The target is a DNA alkylation repair enzyme from Myroides.

Target sequence: MIYEILAKGNTSLASRRDIIQQLSKENEVIPILIDFTFDIQSKVNVLASIVLDDLVQENPLLLDDDIERFIHQLPLVRDESVKRLTSKMTIVLVEKRQSLLNATLEEAILDQCLIWLTSETKVATEANAMHIIMRLAAKFPEQAKLIAELIEVRFAAKTPAYQSKARKLLKKVSALK

Starting minibinder sequence: SPELLDRHLEEVFEEGRNAPDPFSDEEIMEAFDEAYKEVMAAIAAGIPPSEAEAGLSPEERIAYLTRRRLAERRARR

Co-folded model of the target and the binder:
Amino acid sequence: MIYEILAKGNTSLASRRDIIQQLSKENEVIPILIDFTFDIQSKVNVLASIVLDDLVQENPLLLDDDIERFIHQLPLVRDESVKRLTSKMTIVLVEKRQSLLNATLEEAILDQCLIWLTSETKVATEANAMHIIMRLAAKFPEQAKLIAELIEVRFAAKTPAYQSKARKLLKKVSALK
Amino acid sequence: SPELLDRHLEEVFEEGRNAPDPFSDEEIMEAFDEAYKEVMAAIAAGIPPSEAEAGLSPEERIAYLTRRRLAERRARR
């Protein structure tokens, strides 16, 4: 059972490789990892999200059947590691699977990026949000401009690494028509 | 200059992502912010650069120290 494989493991690289090898023998792996990723009460929540990200980075197609469910569940995430990992997988969707994203899903992604950027979220997740916005900005220029204004208001209080990523976004948005 | 600093950070991200034992973006950003704080504090205190940093601009020093901090983290893995 997939839960038991995860529950016996840990986040080390060696353990994750072993977990993935065991999961290759199981059915419904991706849907079940998504279930655990978005279940904030599960003991395997963080580990499931790490393993899911490992798999999706290697094969971006793995989320195809679950894209809508994945995107609509993003607001459920509370753990900072799970936020970072789900935002990283969202980059994969907008970069590698954009043909499967309709405008409604893309707007839901932008709404979530705004939430990450305006809440107390760790900087790596905020950087991922800025990356996603830059990717979608040409299609949604008014939403990108609004988000850029909010980034400008917060800019001075953020870290140098944040500011470096934000400058790239602000430059791209300023070039939009 | 902000543009030079941004270029160095992007280089560090590319190196870290492509390494055989890659760093997460969070690890890279933390190392960069720590290196930035160290260099800016040394400049404010009038502390001259080390021999390894001699002749480097502040931006190059930040990039150098970022890479060093990441290498130290890898050695502890």

All structures and binding effects were predicted by computation, and none was measured.

## Round 1: Asp33Gly

Asp33Gly, in the binder's second helix, was a large predicted loss against the starting design, which remained the baseline. The aspartate had rested against target Thr159 and Ala161, hydrogen bonding to the threonine and to the alanine's backbone. With glycine, the binder could not be placed reliably. Glycine has no side chain to make those bonds, and it may also have loosened the helix.

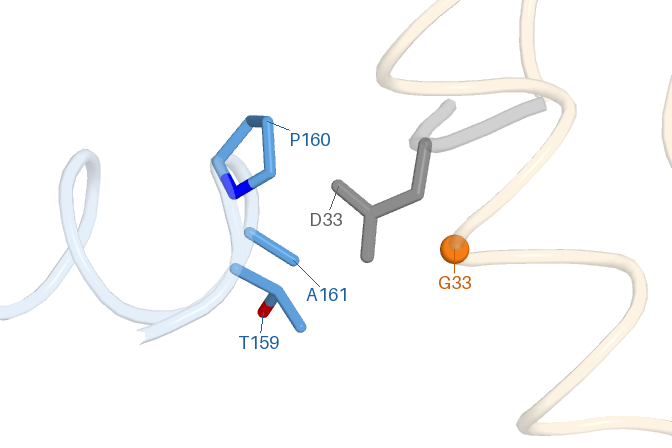
Asp33Gly beside target Thr159, Pro160 and Ala161, with the old side chain in gray, the new residue in orange and target residues in blue. Dashes in these pictures mark polar contacts in a single prediction; only those that persist from model to model count as bonds in the text.

## Round 2: Leu5Phe

Leu5Phe, in the binder's first helix, scored below the baseline and was dropped. Leucine had only grazed target Arg167, whereas the larger aromatic ring lay against target Pro160. The new contact did not explain the loss.

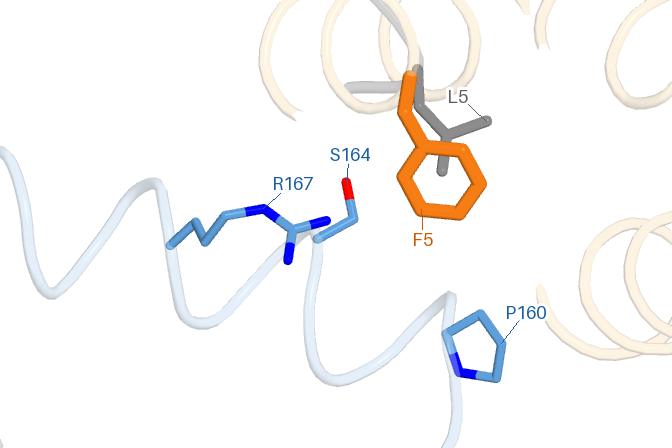
Leu5Phe with target Pro160, Ser164 and Arg167.

## Round 3: Asp6Gln

The first-helix swap Asp6Gln made the design far less likely to bind, by the model. Aspartate had hydrogen bonded to target Ser164 and formed a salt bridge with target Arg167, while the variant had no dependable placement. Glutamine can hydrogen bond but is longer and neutral, so either reach or charge could have been responsible. Asp6 stayed.

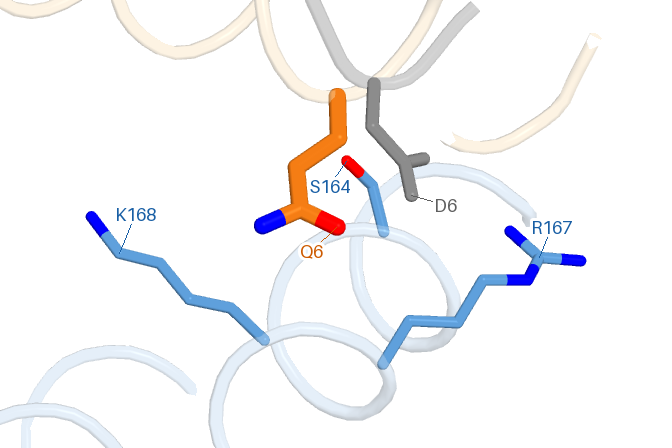
Asp6Gln near target Ser164, Arg167 and Lys168.

## Round 4: Asp25Tyr

Asp25Tyr, in the second helix, was computed to be unfavorable and was set aside. Aspartate had made only glancing contact with target Ala124 and Asn128. Tyrosine settled against Asn128, and binder Arg17 no longer sat near the like charge of target Lys165. Both changes looked helpful, leaving the result unexplained.

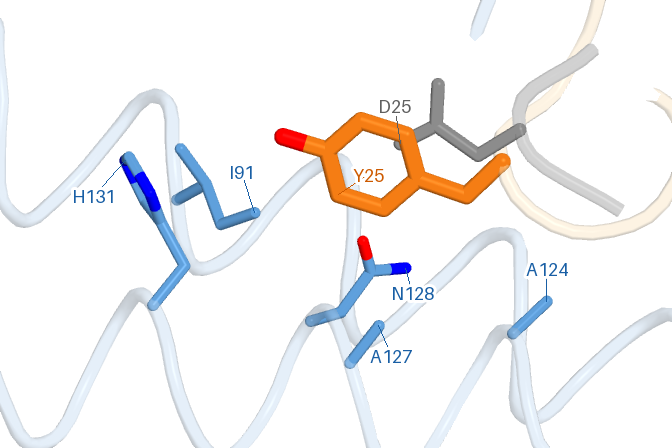
Asp25Tyr among target residues including Ala124, Ala127 and Asn128.

## Round 5: Phe32Asp

With Phe32Asp in the second helix, the design scored far below the baseline. The ring had covered target Pro160 and Ala161; aspartate kept no lasting contact, and the binder sat differently on the target. A short, charged side chain was probably a poor partner for this nonpolar patch, where burial would cost it contact with water. Phenylalanine was retained.

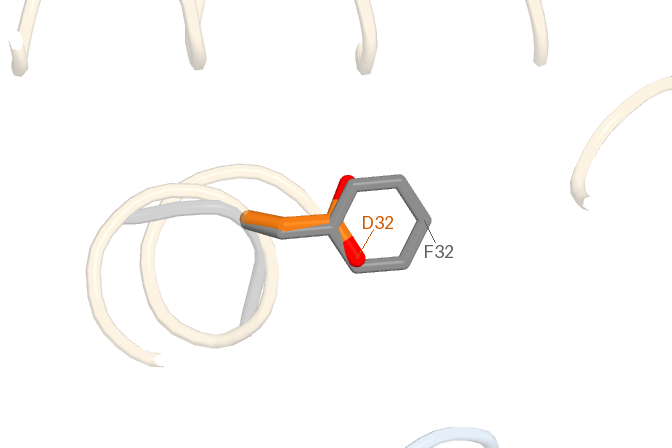
Phe32Asp, with the old binder laid onto the new pose and no target residue near enough to draw.

## Round 6: Leu9Val

A predicted loss followed Leu9Val in the first helix, so the baseline stood. Leucine had brushed target Ala161 and Ser164. Valine sat against Ser164, and binder Glu26 gained contact with target Arg84. These contacts offered no clear cause, although valine is shorter and its branching near the backbone suits a helix less well.

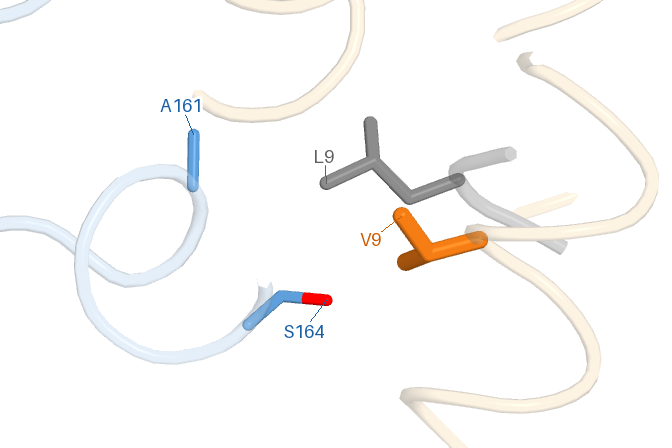
Leu9Val opposite target Ala161 and Ser164.

## Round 7: Asp33Phe

Asp33Phe was computed to be strongly unfavorable and was discarded. No trustworthy complex emerged once the second helix lost the aspartate that bonded to target Thr159 and the Ala161 backbone. A phenyl ring offers ample surface but cannot replace those hydrogen bonds, which suggested that glycine's problem had gone beyond its small size.

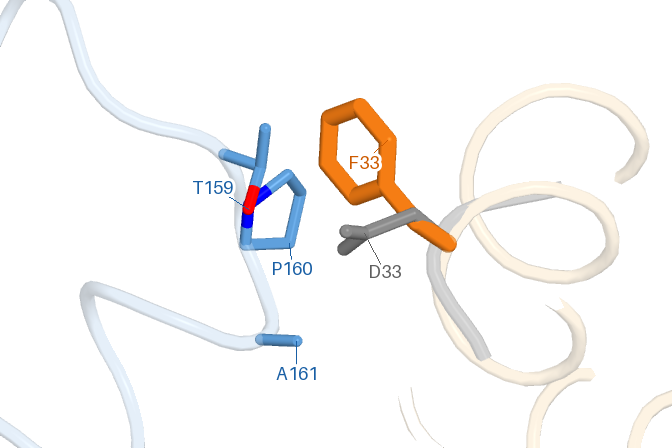
Asp33Phe laid onto the earlier design's pose, by target Thr159, Pro160 and Ala161.

## Round 8: Glu10Lys/Arg17Lys

The first-helix pair Glu10Lys/Arg17Lys scored about level with the baseline and was not adopted. Binder Glu10 had formed a salt bridge with target Lys165, while binder Arg17 had held a positive charge near that same residue. Neither new lysine engaged the target steadily. Losing an attraction and a repulsion together may have cancelled out, but neither swap was tested alone.

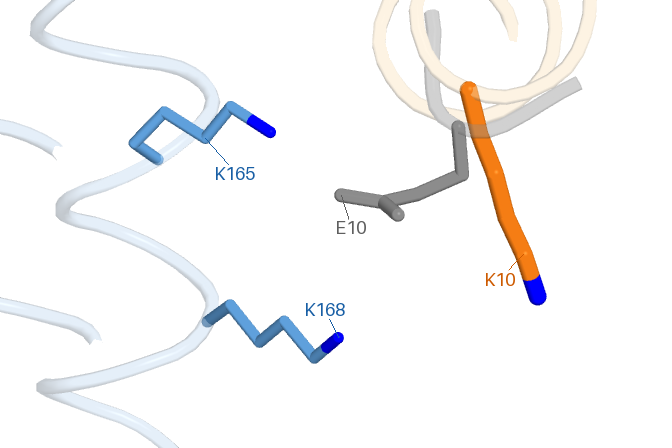
Glu10Lys with target Lys165 and Lys168.

## Round 9: Asp6Thr

Asp6Thr brought a large predicted loss, leaving the baseline unchanged. Where aspartate had tied the first helix to target Ser164 and Arg167, threonine left the binder's position uncertain. Two neutral polar residues of different lengths had now fared alike, pointing to the negative charge opposite Arg167 as the likely requirement.

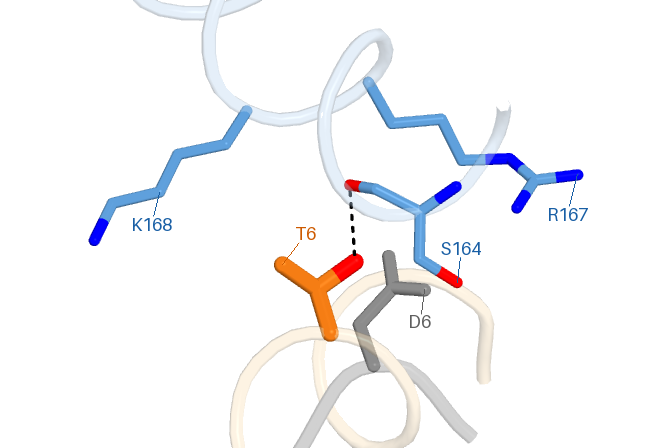
Asp6Thr beside target Ser164, Arg167 and Lys168.

## Round 10: Tyr36Ile

By the model, Tyr36Ile in the second helix was much less likely to bind, and it was rejected. Tyrosine had leaned on target Pro160, and the variant yielded no convincing arrangement of the two proteins. Aromatic rings often stack well against proline, and isoleucine, though hydrophobic, has no such flat face.

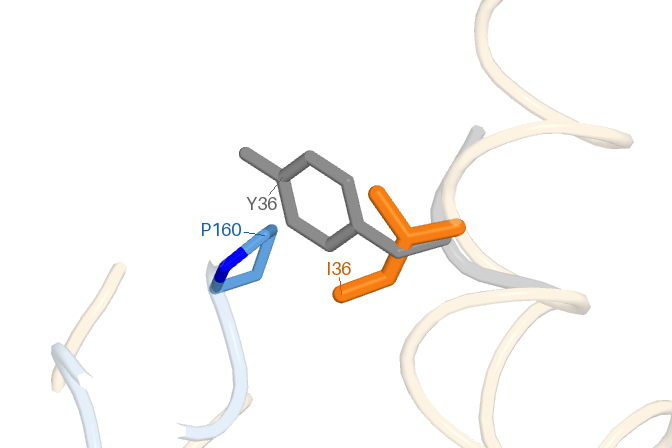
Tyr36Ile next to target Pro160.

## Round 11: Asp33Ala

Asp33Ala scored far below the baseline and was not kept. Alanine could not supply the hydrogen bonds to target Thr159 and Ala161, and the binder's placement was again unresolved. Because alanine is small and favors helices, neither crowding nor helix weakening seemed a sufficient account of the losses at this position. The missing carboxylate was the common factor.

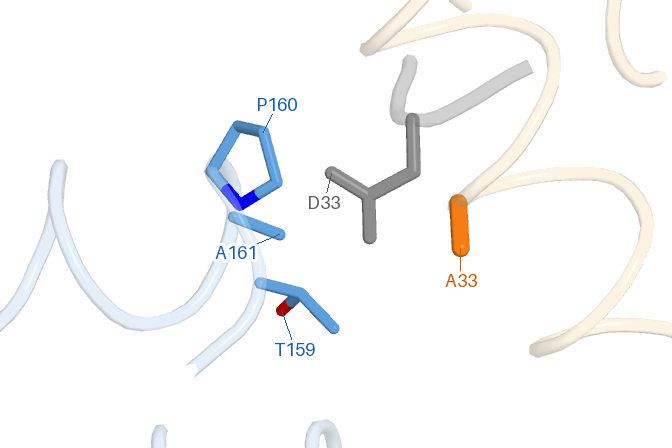
Asp33Ala with target Thr159, Pro160 and Ala161.

## Round 12: Leu9Phe

Leu9Phe gave a predicted gain and became the new baseline. Leucine had scarcely reached target Ala161 and Ser164, but phenylalanine pressed against both and extended to target Lys165. Binder Arg17 also no longer lay close to that lysine. Taken with the loss for valine, this suggested that the first helix needed a larger side chain here to span the gap.

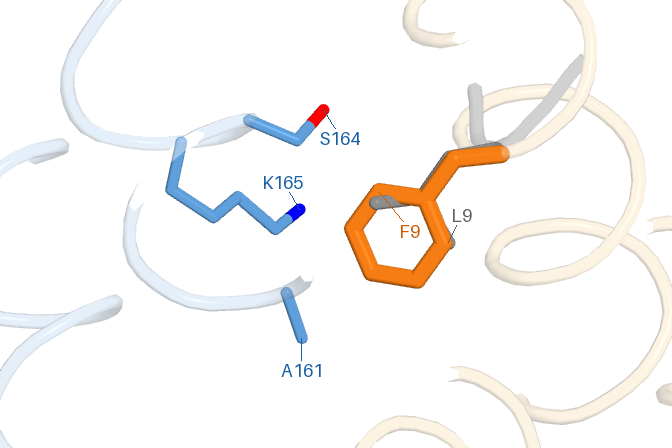
Leu9Phe facing target Ala161, Ser164 and Lys165.

## Round 13: Tyr36Ile

Repeated on the baseline carrying Phe9, Tyr36Ile was again a large predicted loss. This time isoleucine kept contact with target Pro160, but binder Phe32 lost its own contact with that proline. Binder Asp33 no longer nestled against target Thr159, and binder Glu26 lost a hydrogen bond to the backbone of target Ala124. Tyrosine, which was retained, may therefore have helped seat the whole second helix.

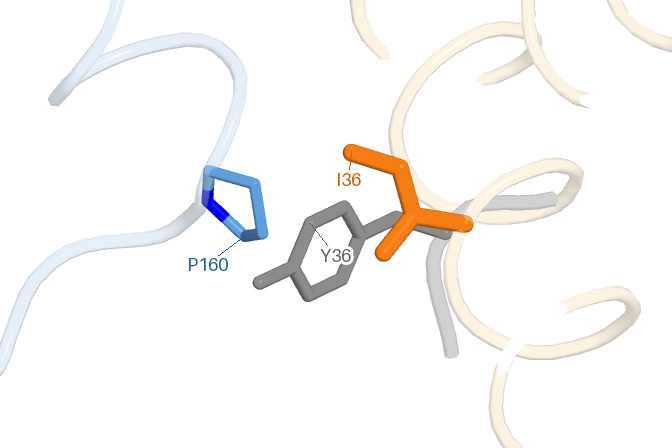
Tyr36Ile and target Pro160.

## Round 14: Asp33Trp

Asp33Trp was computed to be highly unfavorable, and aspartate stayed. No reliable bound arrangement was found. Tryptophan's ring nitrogen can donate a hydrogen bond, but it cannot accept one as the carboxylate presumably did from target Thr159 and the Ala161 backbone. Small and large replacements had thus given the same result.

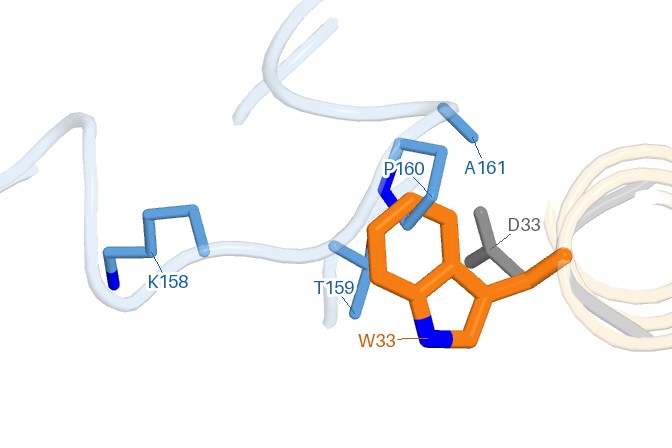
Asp33Trp laid onto the earlier design's pose, near target Lys158, Thr159, Pro160 and Ala161.

## Round 15: Ser24Asp

Ser24Asp, in the loop before the second helix, scored above the baseline and was carried forward with Phe9. Serine had only skimmed target Arg84, whereas aspartate lay against it and formed a salt bridge. Binder Glu26 also gained a hydrogen bond to the backbone of target Val123. The new charge pair was the likeliest source of the gain, since a carboxylate complements arginine's flat, positive tip.

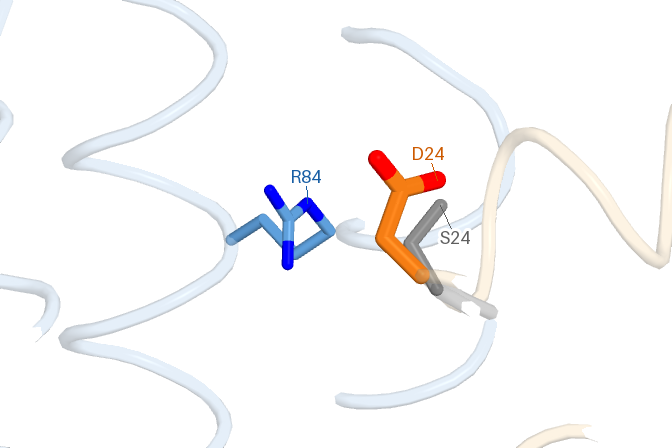
Ser24Asp beside target Arg84.

## Round 16: Glu10Asp/Phe13Leu

Glu10Asp/Phe13Leu made the design more likely to bind, by the model, and both first-helix swaps entered the baseline. In the preceding baseline, binder Glu10 had paired with target Lys168; the shorter aspartate bridged both Lys165 and Lys168. Binder Phe13 had rested on Lys165, which leucine met only lightly. Elsewhere, binder Asp33 gained contact with target Pro160, and binder Met29 lost contact with target Lys165. Better charge pairing may have outweighed the reduced packing, but neither swap could be credited alone.

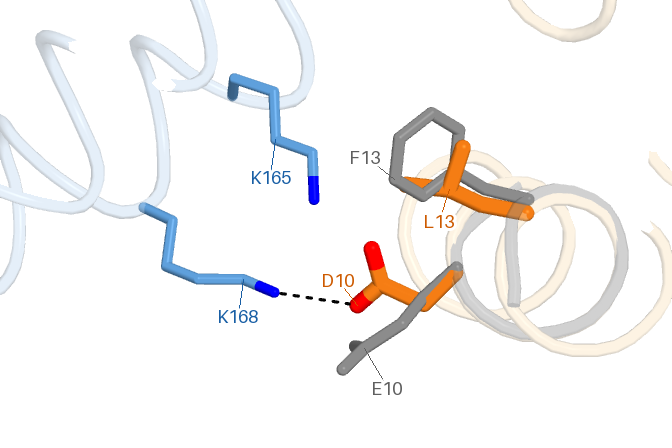
Glu10Asp/Phe13Leu with target Lys165 and Lys168.

## Round 17: Phe9Leu/Glu26Met

Phe9Leu/Glu26Met, spanning the first and second helices, was a predicted loss and was not carried forward. Leucine kept contact with target Ala161 but gave up Ser164 and Lys165. Methionine preserved glutamate's contacts with target Lys122 and Ala124 and added Arg84, but lacked the hydrogen bond to the Ala124 backbone. Binder Met29 regained target Lys165, while binder Asp33 lost target Pro160. The result agreed with the earlier preference for Phe9, although methionine's share could not be separated.

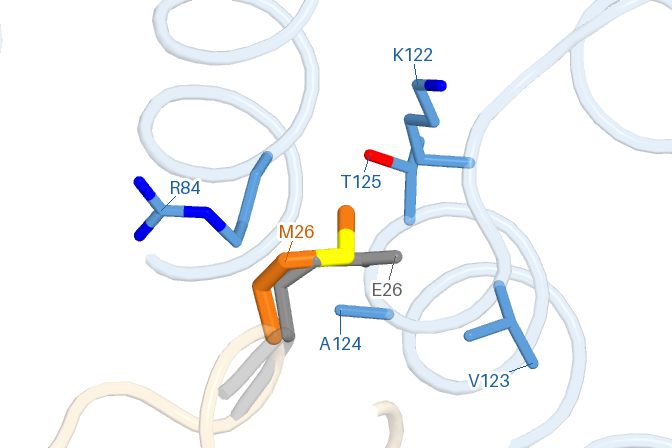
Glu26Met among target residues including Arg84, Lys122 and Ala124.

## The resulting design

The best design came from round 16. It carried Leu9Phe/Glu10Asp/Phe13Leu/Ser24Asp and scored far above the start, with a confidently predicted interface.

Final sequence: SPELLDRHFDEVLEEGRNAPDPFDDEEIMEAFDEAYKEVMAAIAAGIPPSEAEAGLSPEERIAYLTRRRLAERRARR

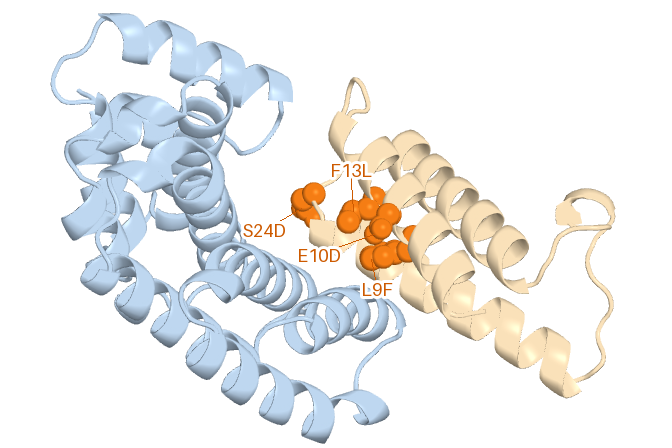
The final complex, with the target pale blue, the binder pale orange and side chains that differ from the start as orange spheres.

The predictions favored a binder anchored by two aspartates: Asp33 hydrogen bonding to target Thr159 and the Ala161 backbone, and Asp6 engaging target Ser164 and Arg167. Around these they favored aromatic rings, with binder Phe32 and Tyr36 over target Pro160, and binder Phe9 reaching target Ala161, Ser164 and Lys165. Further acids suited the target's positive charges, with binder Asp24 facing Arg84 and binder Asp10, tested only together with Leu13, facing Lys165 and Lys168. Binder Glu26 and Met29 covered the surface around target Ala124, though no single swap tested either.

The largest predicted losses, and so the changes most worth avoiding, came from replacing either anchoring aspartate or removing the rings at binder positions 32 and 36. The predictions also disfavored a smaller side chain at position 9, phenylalanine at 5 and tyrosine at 25, even where these made new contacts.